# A nanobody against an Elysia marginata Pol polyprotein

The starting design is a 125-residue nanobody that lays its long CDR3 across the helices of its target, a retrovirus-related Pol polyprotein from Elysia marginata, possibly just one domain of it.

Target: MSYFDPSKPTDIIVDASPCGLGAILTQKGHVICYGSRALTQVESRYSQTEREMLAVVYGVEKFYMYLYGSKFTVTTDHKPLLGIVNSSKPCSTRFERWRLRLMPYEFNLGYSPGKLS

Starting design: QVQLVESGGGSVQAGGSLRLSCAASGQTSRIDAMGWFRQAPGKEREGVAALEVDSSNTYYADSVKGRFTVSLDNAKNTVYLQMNSLKPEDTALYYCAAKLFVEDDYGELEPYIYWGQGTQVTVSA

Here is the predicted structure of the unmutated complex.
């Protein structure tokens, strides 16, 4: 594993499955840290798009102490999230709650096709 | 709930060393990460060092890398900050922080951060 360097670009690669969320903190392709957690009973009933958005929220909040005060990128393999995260339009109450949780952070959401999905 | 009690602050000459301690009590089994922040007069609070409990991965600000070491005693739920080769610019109020993921009213996990009261570190030229 590599050490975190605040002067280098930072990316969080996120993923979701029917049972859990995952996130990998990277800089220039080097893994700094990773995290995973199981979904709660409520979260396990969410749609695929909701679970993928929740993975974004998890990754950002998991790595808070690395990311505070800096701009970073989050990469998802679920393309519909780009429309949801980048839109200023109202969306479902659930997505609005998650957008509010993400408000203190400054990041861009990127898309990369994933083999795992 | 988590309570954090800091100790080990004080005054020291440049080049000296101090060791800060932060003991956590309460719902400590759920702590995801612990770390240290500092705030100097007239400056914004900044992260100094952090440790993720599960992975033992650590983070250090560039300004303290190689001089400060964060460590955890899981048995005592105590995080330490060993500060070596101290400089006058390290003078600040140092805060311990603990991050937990807790279930909210919607049945979702959400981070919650507990803060200590702060301990003063003063480094004389």
């Amino acid at each position: 594993m590599s050490y975190f360097d605040p002067s280098k670009p930072t990316d969080i690669i996120v993923d979701a499955s029917p049972c859990g969320l995952g996130a990998i903190l990277t800089q220039k392709g080097h893994v700094i840290c990773y995290g995973s957690r199981a979904l709660t009973q409520v979260e396990s009933r969410y749609s695929q798009t909701e679970r993928e958005m929740l993975a974004v929220v998890y990754g950002v909040e998991k790595f808070y102490m690395y990311l505070y005060g800096s701009k970073f990128t989050v990469t998802t393999d679920h393309k519909p999230l780009l429309g949801i995260v980048n839109s200023s339009k109202p969306c479902s109450t659930r997505f609005e709650r998650w957008r509010l949780r993400l408000m203190p952070y400054e990041f861009n959401l990127g898309y990369s096709p994933g083999k795992l999905s | 709930q988590v309570q954090l009690v800091e100790s080990g602050g004080g005054s020291v000459q440049a080049g000296g060393s101090l060791r800060l301690s932060c003991a956590a009590s309460g719902q400590t089994s759920r702590i995801d990460a612990m770390g240290w922040f500092r705030q100097a007069p007239g400056k914004e609070r900044e992260g100094v060092a952090a440790l993720e409990v599960d992975s033992s991965n650590t983070y250090y600000a560039d300004s303290v890398k190689g001089r400060f070491t964060v460590s955890l005693d899981n048995a005592k739920n105590t995080v330490y900050l060993q500060m070596n080769s101290l400089k006058p610019e390290d003078t600040a109020l140092y805060y311990c922080a603990a991050k937990l993921f807790v279930e909210d009213d919607y049945g979702e996990l959400e981070p919650y951060i507990y803060w200590g009261q702060g301990t003063q570190v003063t480094v004389s030229a």

Numbering runs sequentially along each chain, with no antibody scheme. All structures and binding effects here come from computer models, and none is measured.

Binder D32 and E52 form salt bridges with target K62, while binder F37 and A50 rest against target M65. CDR3 runs from target E61 and Y64 to a site around target W98. Every mutation is in the binder.

## CDR2 and the middle of CDR3

N57L/T58E/G107N is predicted to be very harmful. Binder N57 and T58 only graze target Y66 and its surroundings, while the G107 backbone hydrogen-bonds to target T40. The mutant has no reliable pose. Asparagine may not suit a backbone shape that glycine allows, but the three effects cannot be separated.

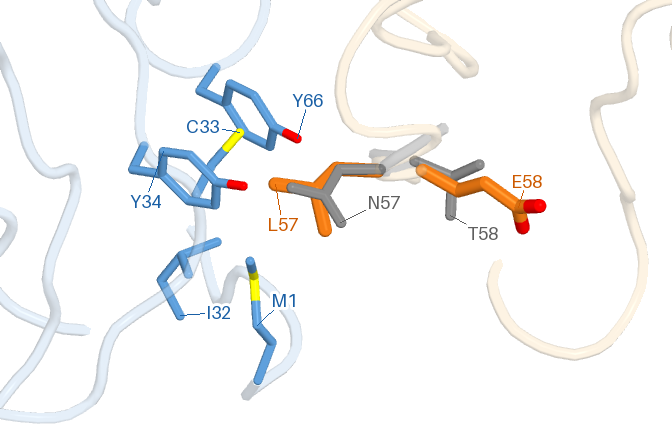
N57L and T58E overlaid on the earlier pose near target I32, C33 and Y66, with old side chains gray, new ones orange and target residues blue. The close-ups each come from a single predicted structure, whose polar contacts are dashed; the description keeps to bonds found in a majority of the models.

E52R comes out far behind in the prediction. The glutamate pairs with target K62 and lies against target Y66, and with arginine the model finds no convincing placement. A longer, positive side chain probably turns attraction to the lysine into repulsion.

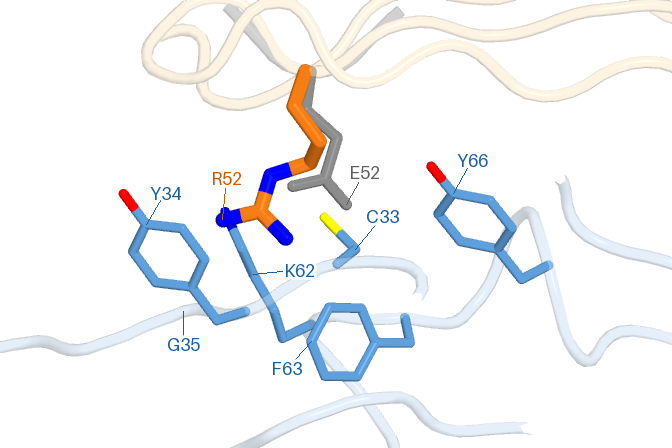
E52R overlaid on the earlier pose, near target C33, K62 and Y66.

For E108Q, the predicted effect is strongly negative. Binder E108 sits against target E43, hydrogen-bonds to target Y46 and W98, and forms salt bridges with target R97 and R101. Glutamine keeps the size and can still hydrogen-bond, yet no dependable pose remains, which points to the charge as the key feature.

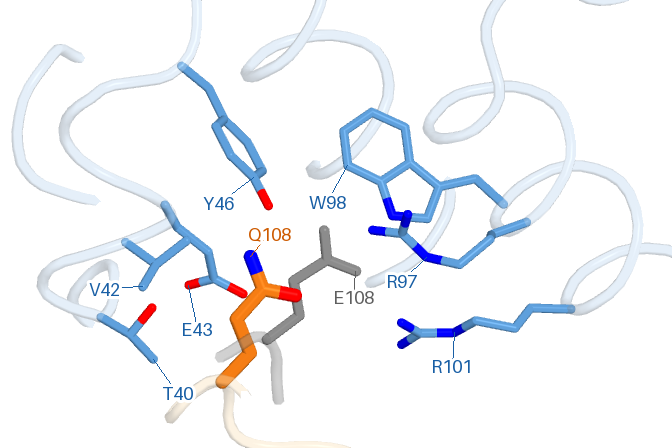
E108Q overlaid on the earlier pose, among target Y46, R97, W98 and R101.

## CDR3 along target E61 and R37

P111L is predicted to be helpful and becomes the working design. Proline lies against target E61. Leucine keeps that contact, reaches target Y64 and adds a backbone hydrogen bond to E61. Leucine has the backbone NH that proline lacks, and the new bond and packing plausibly outweigh the loss, in this model, of the salt bridge from binder E52 to target K62.

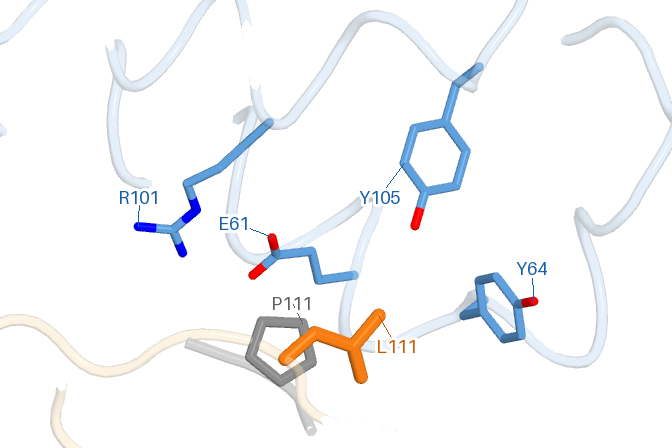
P111L beside target E61 and Y64.

L109Y is less likely to bind, by the model. Like leucine, tyrosine rests on target R37 and T40 and makes backbone hydrogen bonds to target E43 and R101. However, binder L111 loses its bond to target E61, so the larger ring may nudge the loop without adding a contact.

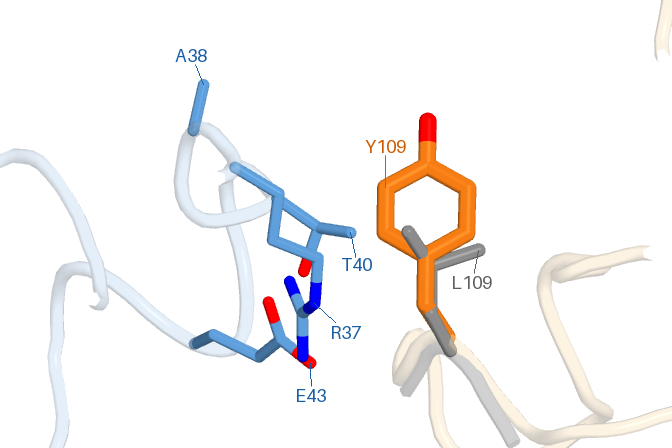
L109Y beside target R37, T40 and E43.

D32V/Y106K/L111I falls far behind in the prediction, with no trustworthy pose. It removes the acid that binder D32 offers target K62, puts a positive charge where binder Y106 lay on target R97, and moves the side-chain branch at 111 closer to the backbone. Any of these could be responsible.

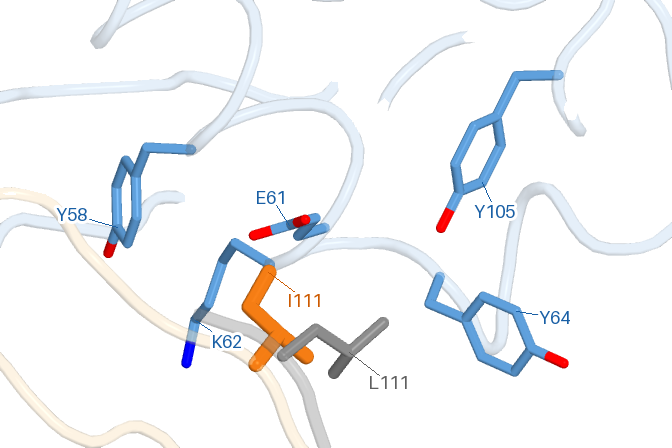
L111I overlaid on the earlier pose, near target E61, K62 and Y64.

## The target Y64 and M65 patch and the CDR3 flanks

M34Y/T58V/I113V comes out ahead in the prediction and is carried forward. Binder residue 34 still only brushes target M65, residue 58 trades a faint contact with target Y66 for one with S2, and valine at 113 stays on target Y64. The clearer changes lie elsewhere: framework R45 and W115 now meet target Y68, binder K99 sits near the like-charged target K62, and binder D62 leaves target P6. The added framework packing may explain the gain, but no single mutation can claim it.

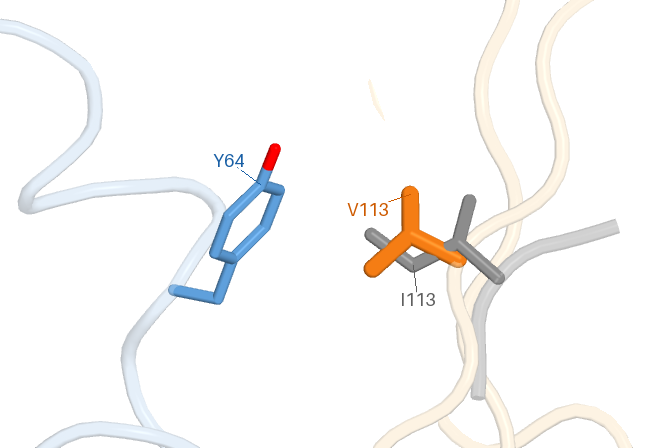
I113V against target Y64.

Y106I/E110Y/L111I has a large negative predicted effect, and the pose shifts. Binder residue 106 lets go of target R97, residue 110 moves from target R101 to N108, and residue 111 leaves target E61 and Y64 for F107. Binder W115 also comes off target Y68. Together, these mutations seem to dislodge CDR3 from its site.

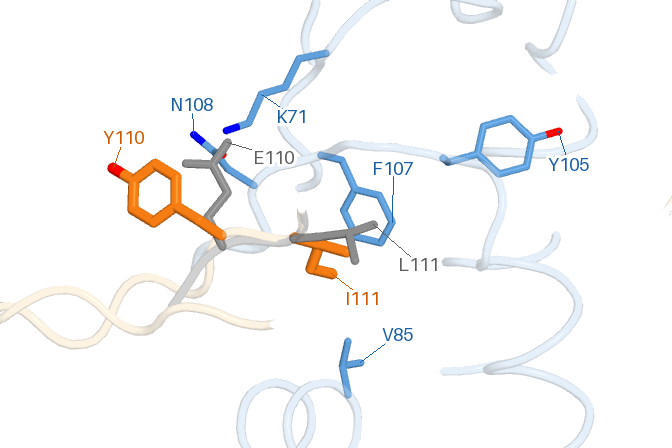
L111I and E110Y near target Y105, F107 and N108, with the old binder overlaid on the new pose.

N57P/E103L/L109Y is predicted to be harmless but no better, so the working design stays. Binder P57 gains packing on target C33, and L103 grazes target T40. Binder Y109 keeps its other contacts but lacks the backbone bond to target E43. Binder F101 leaves target Y58, and L111 again loses its bond to target E61. Gains and losses may cancel.

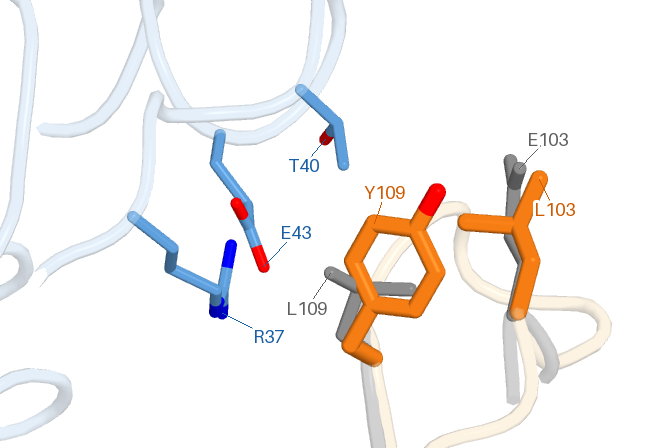
L109Y and E103L near target R37, T40 and E43.

## The start of CDR3 and its neighbours

K99S is much less likely to bind, by the model. Although close to the positive charge of target K62, binder K99 hydrogen-bonds to that residue's backbone and lies along target Y64 and M65. Serine is probably too short to do either job, and the mutant has no credible pose.

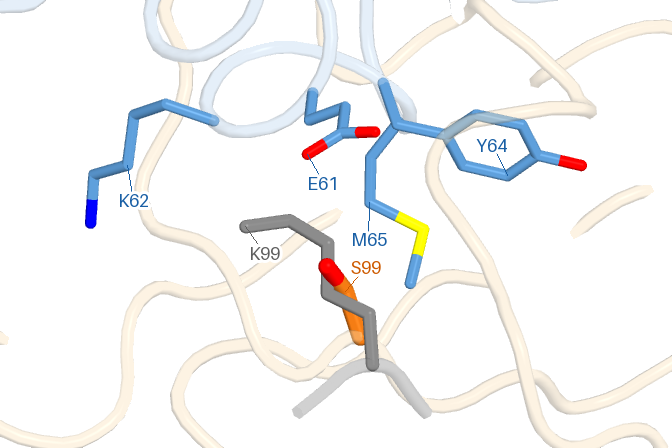
K99S overlaid on the earlier pose, near target K62, Y64 and M65.

K99D is also predicted to be very harmful, again without a reliable placement. An acid could in principle attract target K62, but aspartate is short and cannot donate a hydrogen bond to a backbone carbonyl. Both substitutions suggest that lysine's reach and donor group matter more than the nearby like charge.

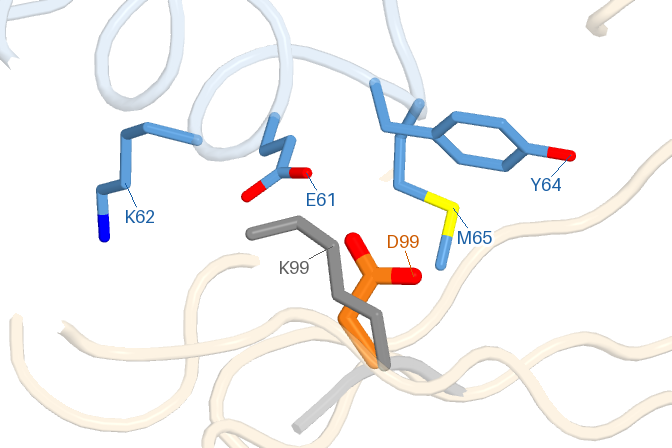
K99D overlaid on the earlier pose, near target E61, K62 and M65.

Y59H/A98I/F101Y lands far behind in the prediction. The smaller histidine at 59 keeps target Y66 but loses F4 and I32, while residue 98 still barely reaches target M65. The ring at 101 abandons target Y58, E61 and K62 for R37, and binder L111 loses target Y64. Binder E110 gains a salt bridge with target R101 but approaches the like-charged E61, whose backbone now bonds to binder K99. The lost packing is a likely cost, though it cannot be assigned to one mutation.

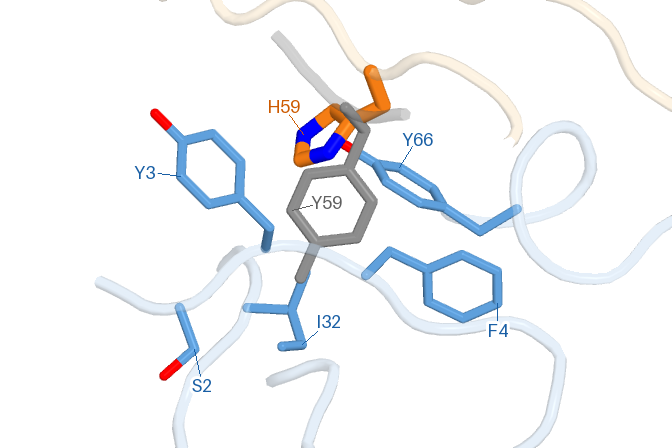
Y59H near target F4, I32 and Y66.

## The interface rim and the site around target W98

R30G/N57P/Y112K is predicted to be helpful and becomes the working design. Binder positions 30 and 112 make no lasting target contact before or after, while proline at 57 adds packing on target C33. Proline may also stiffen CDR2, but it appeared in a neutral mutant too, and the contacts do not settle where the gain comes from.

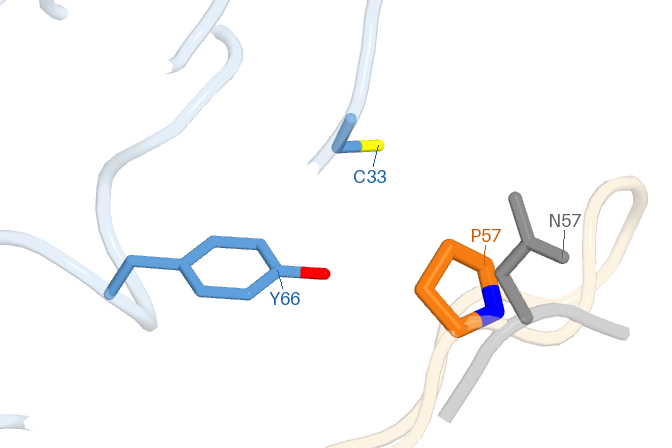
N57P near target C33 and Y66.

V58T leaves the prediction about level and is not kept. Valine only skims target Y3, and the similarly sized threonine has no steady contact. This suggests that T58V contributed little to the earlier gain.

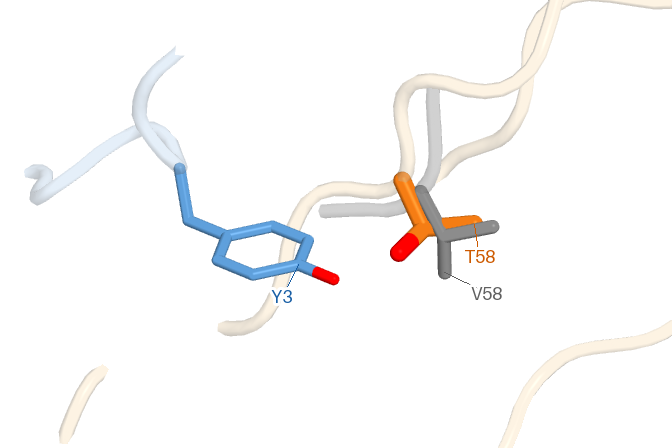
V58T near target Y3.

For E108T, the predicted effect is strongly negative. Threonine still touches target E43 and Y46, but the hydrogen bonds to target Y46 and W98 and the salt bridges with target R97 and R101 are gone. Binder D104 pairs with R101 instead, apparently without making up the loss. As with glutamine, a neutral side chain seems a poor match for this arginine-lined site.

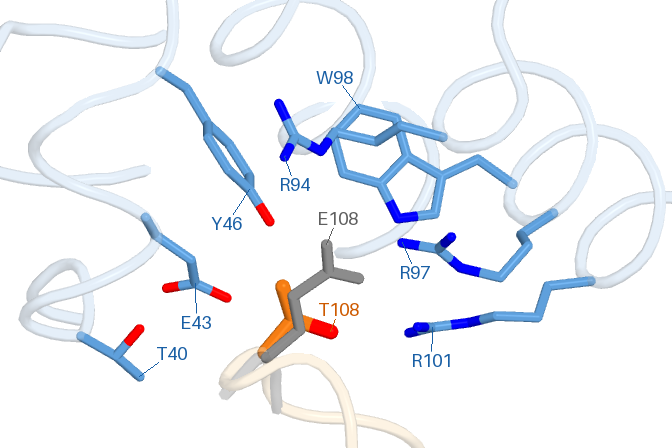
E108T among target E43, Y46, R97, W98 and R101.

## The whole interface

The best design carries R30G/M34Y/N57P/T58V/P111L/Y112K/I113V. It comes out far ahead of the start in the prediction, with a confidently modelled interface that again includes the salt bridge from binder E52 to target K62.

Final design: QVQLVESGGGSVQAGGSLRLSCAASGQTSGIDAYGWFRQAPGKEREGVAALEVDSSPVYYADSVKGRFTVSLDNAKNTVYLQMNSLKPEDTALYYCAAKLFVEDDYGELELKVYWGQGTQVTVSA

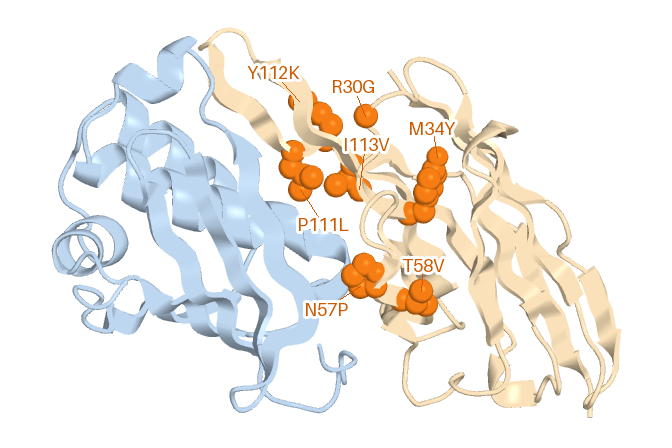
The final complex, with the target pale blue, the binder pale orange and side chains that differ from the start as orange spheres.

The predictions favor a binder with glutamate at 108, reaching target Y46, R97, W98 and R101, and lysine at 99, lying along target Y64 and M65 and bonding to the K62 backbone. They favor an acid at 52 facing target K62, leucine over proline at 111 against target E61 and Y64, and leucine over tyrosine at 109.

With less certainty, since they were changed only in groups, the models support keeping binder D32, G107 and the aromatic Y59, F101 and Y106. Proline at 57 and framework packing on target Y68 accompany the predicted gains, while position 58 accepts valine or threonine. The clearest things to avoid, by these predictions, are a neutral residue at 108, a short one at 99 and a positive one at 52.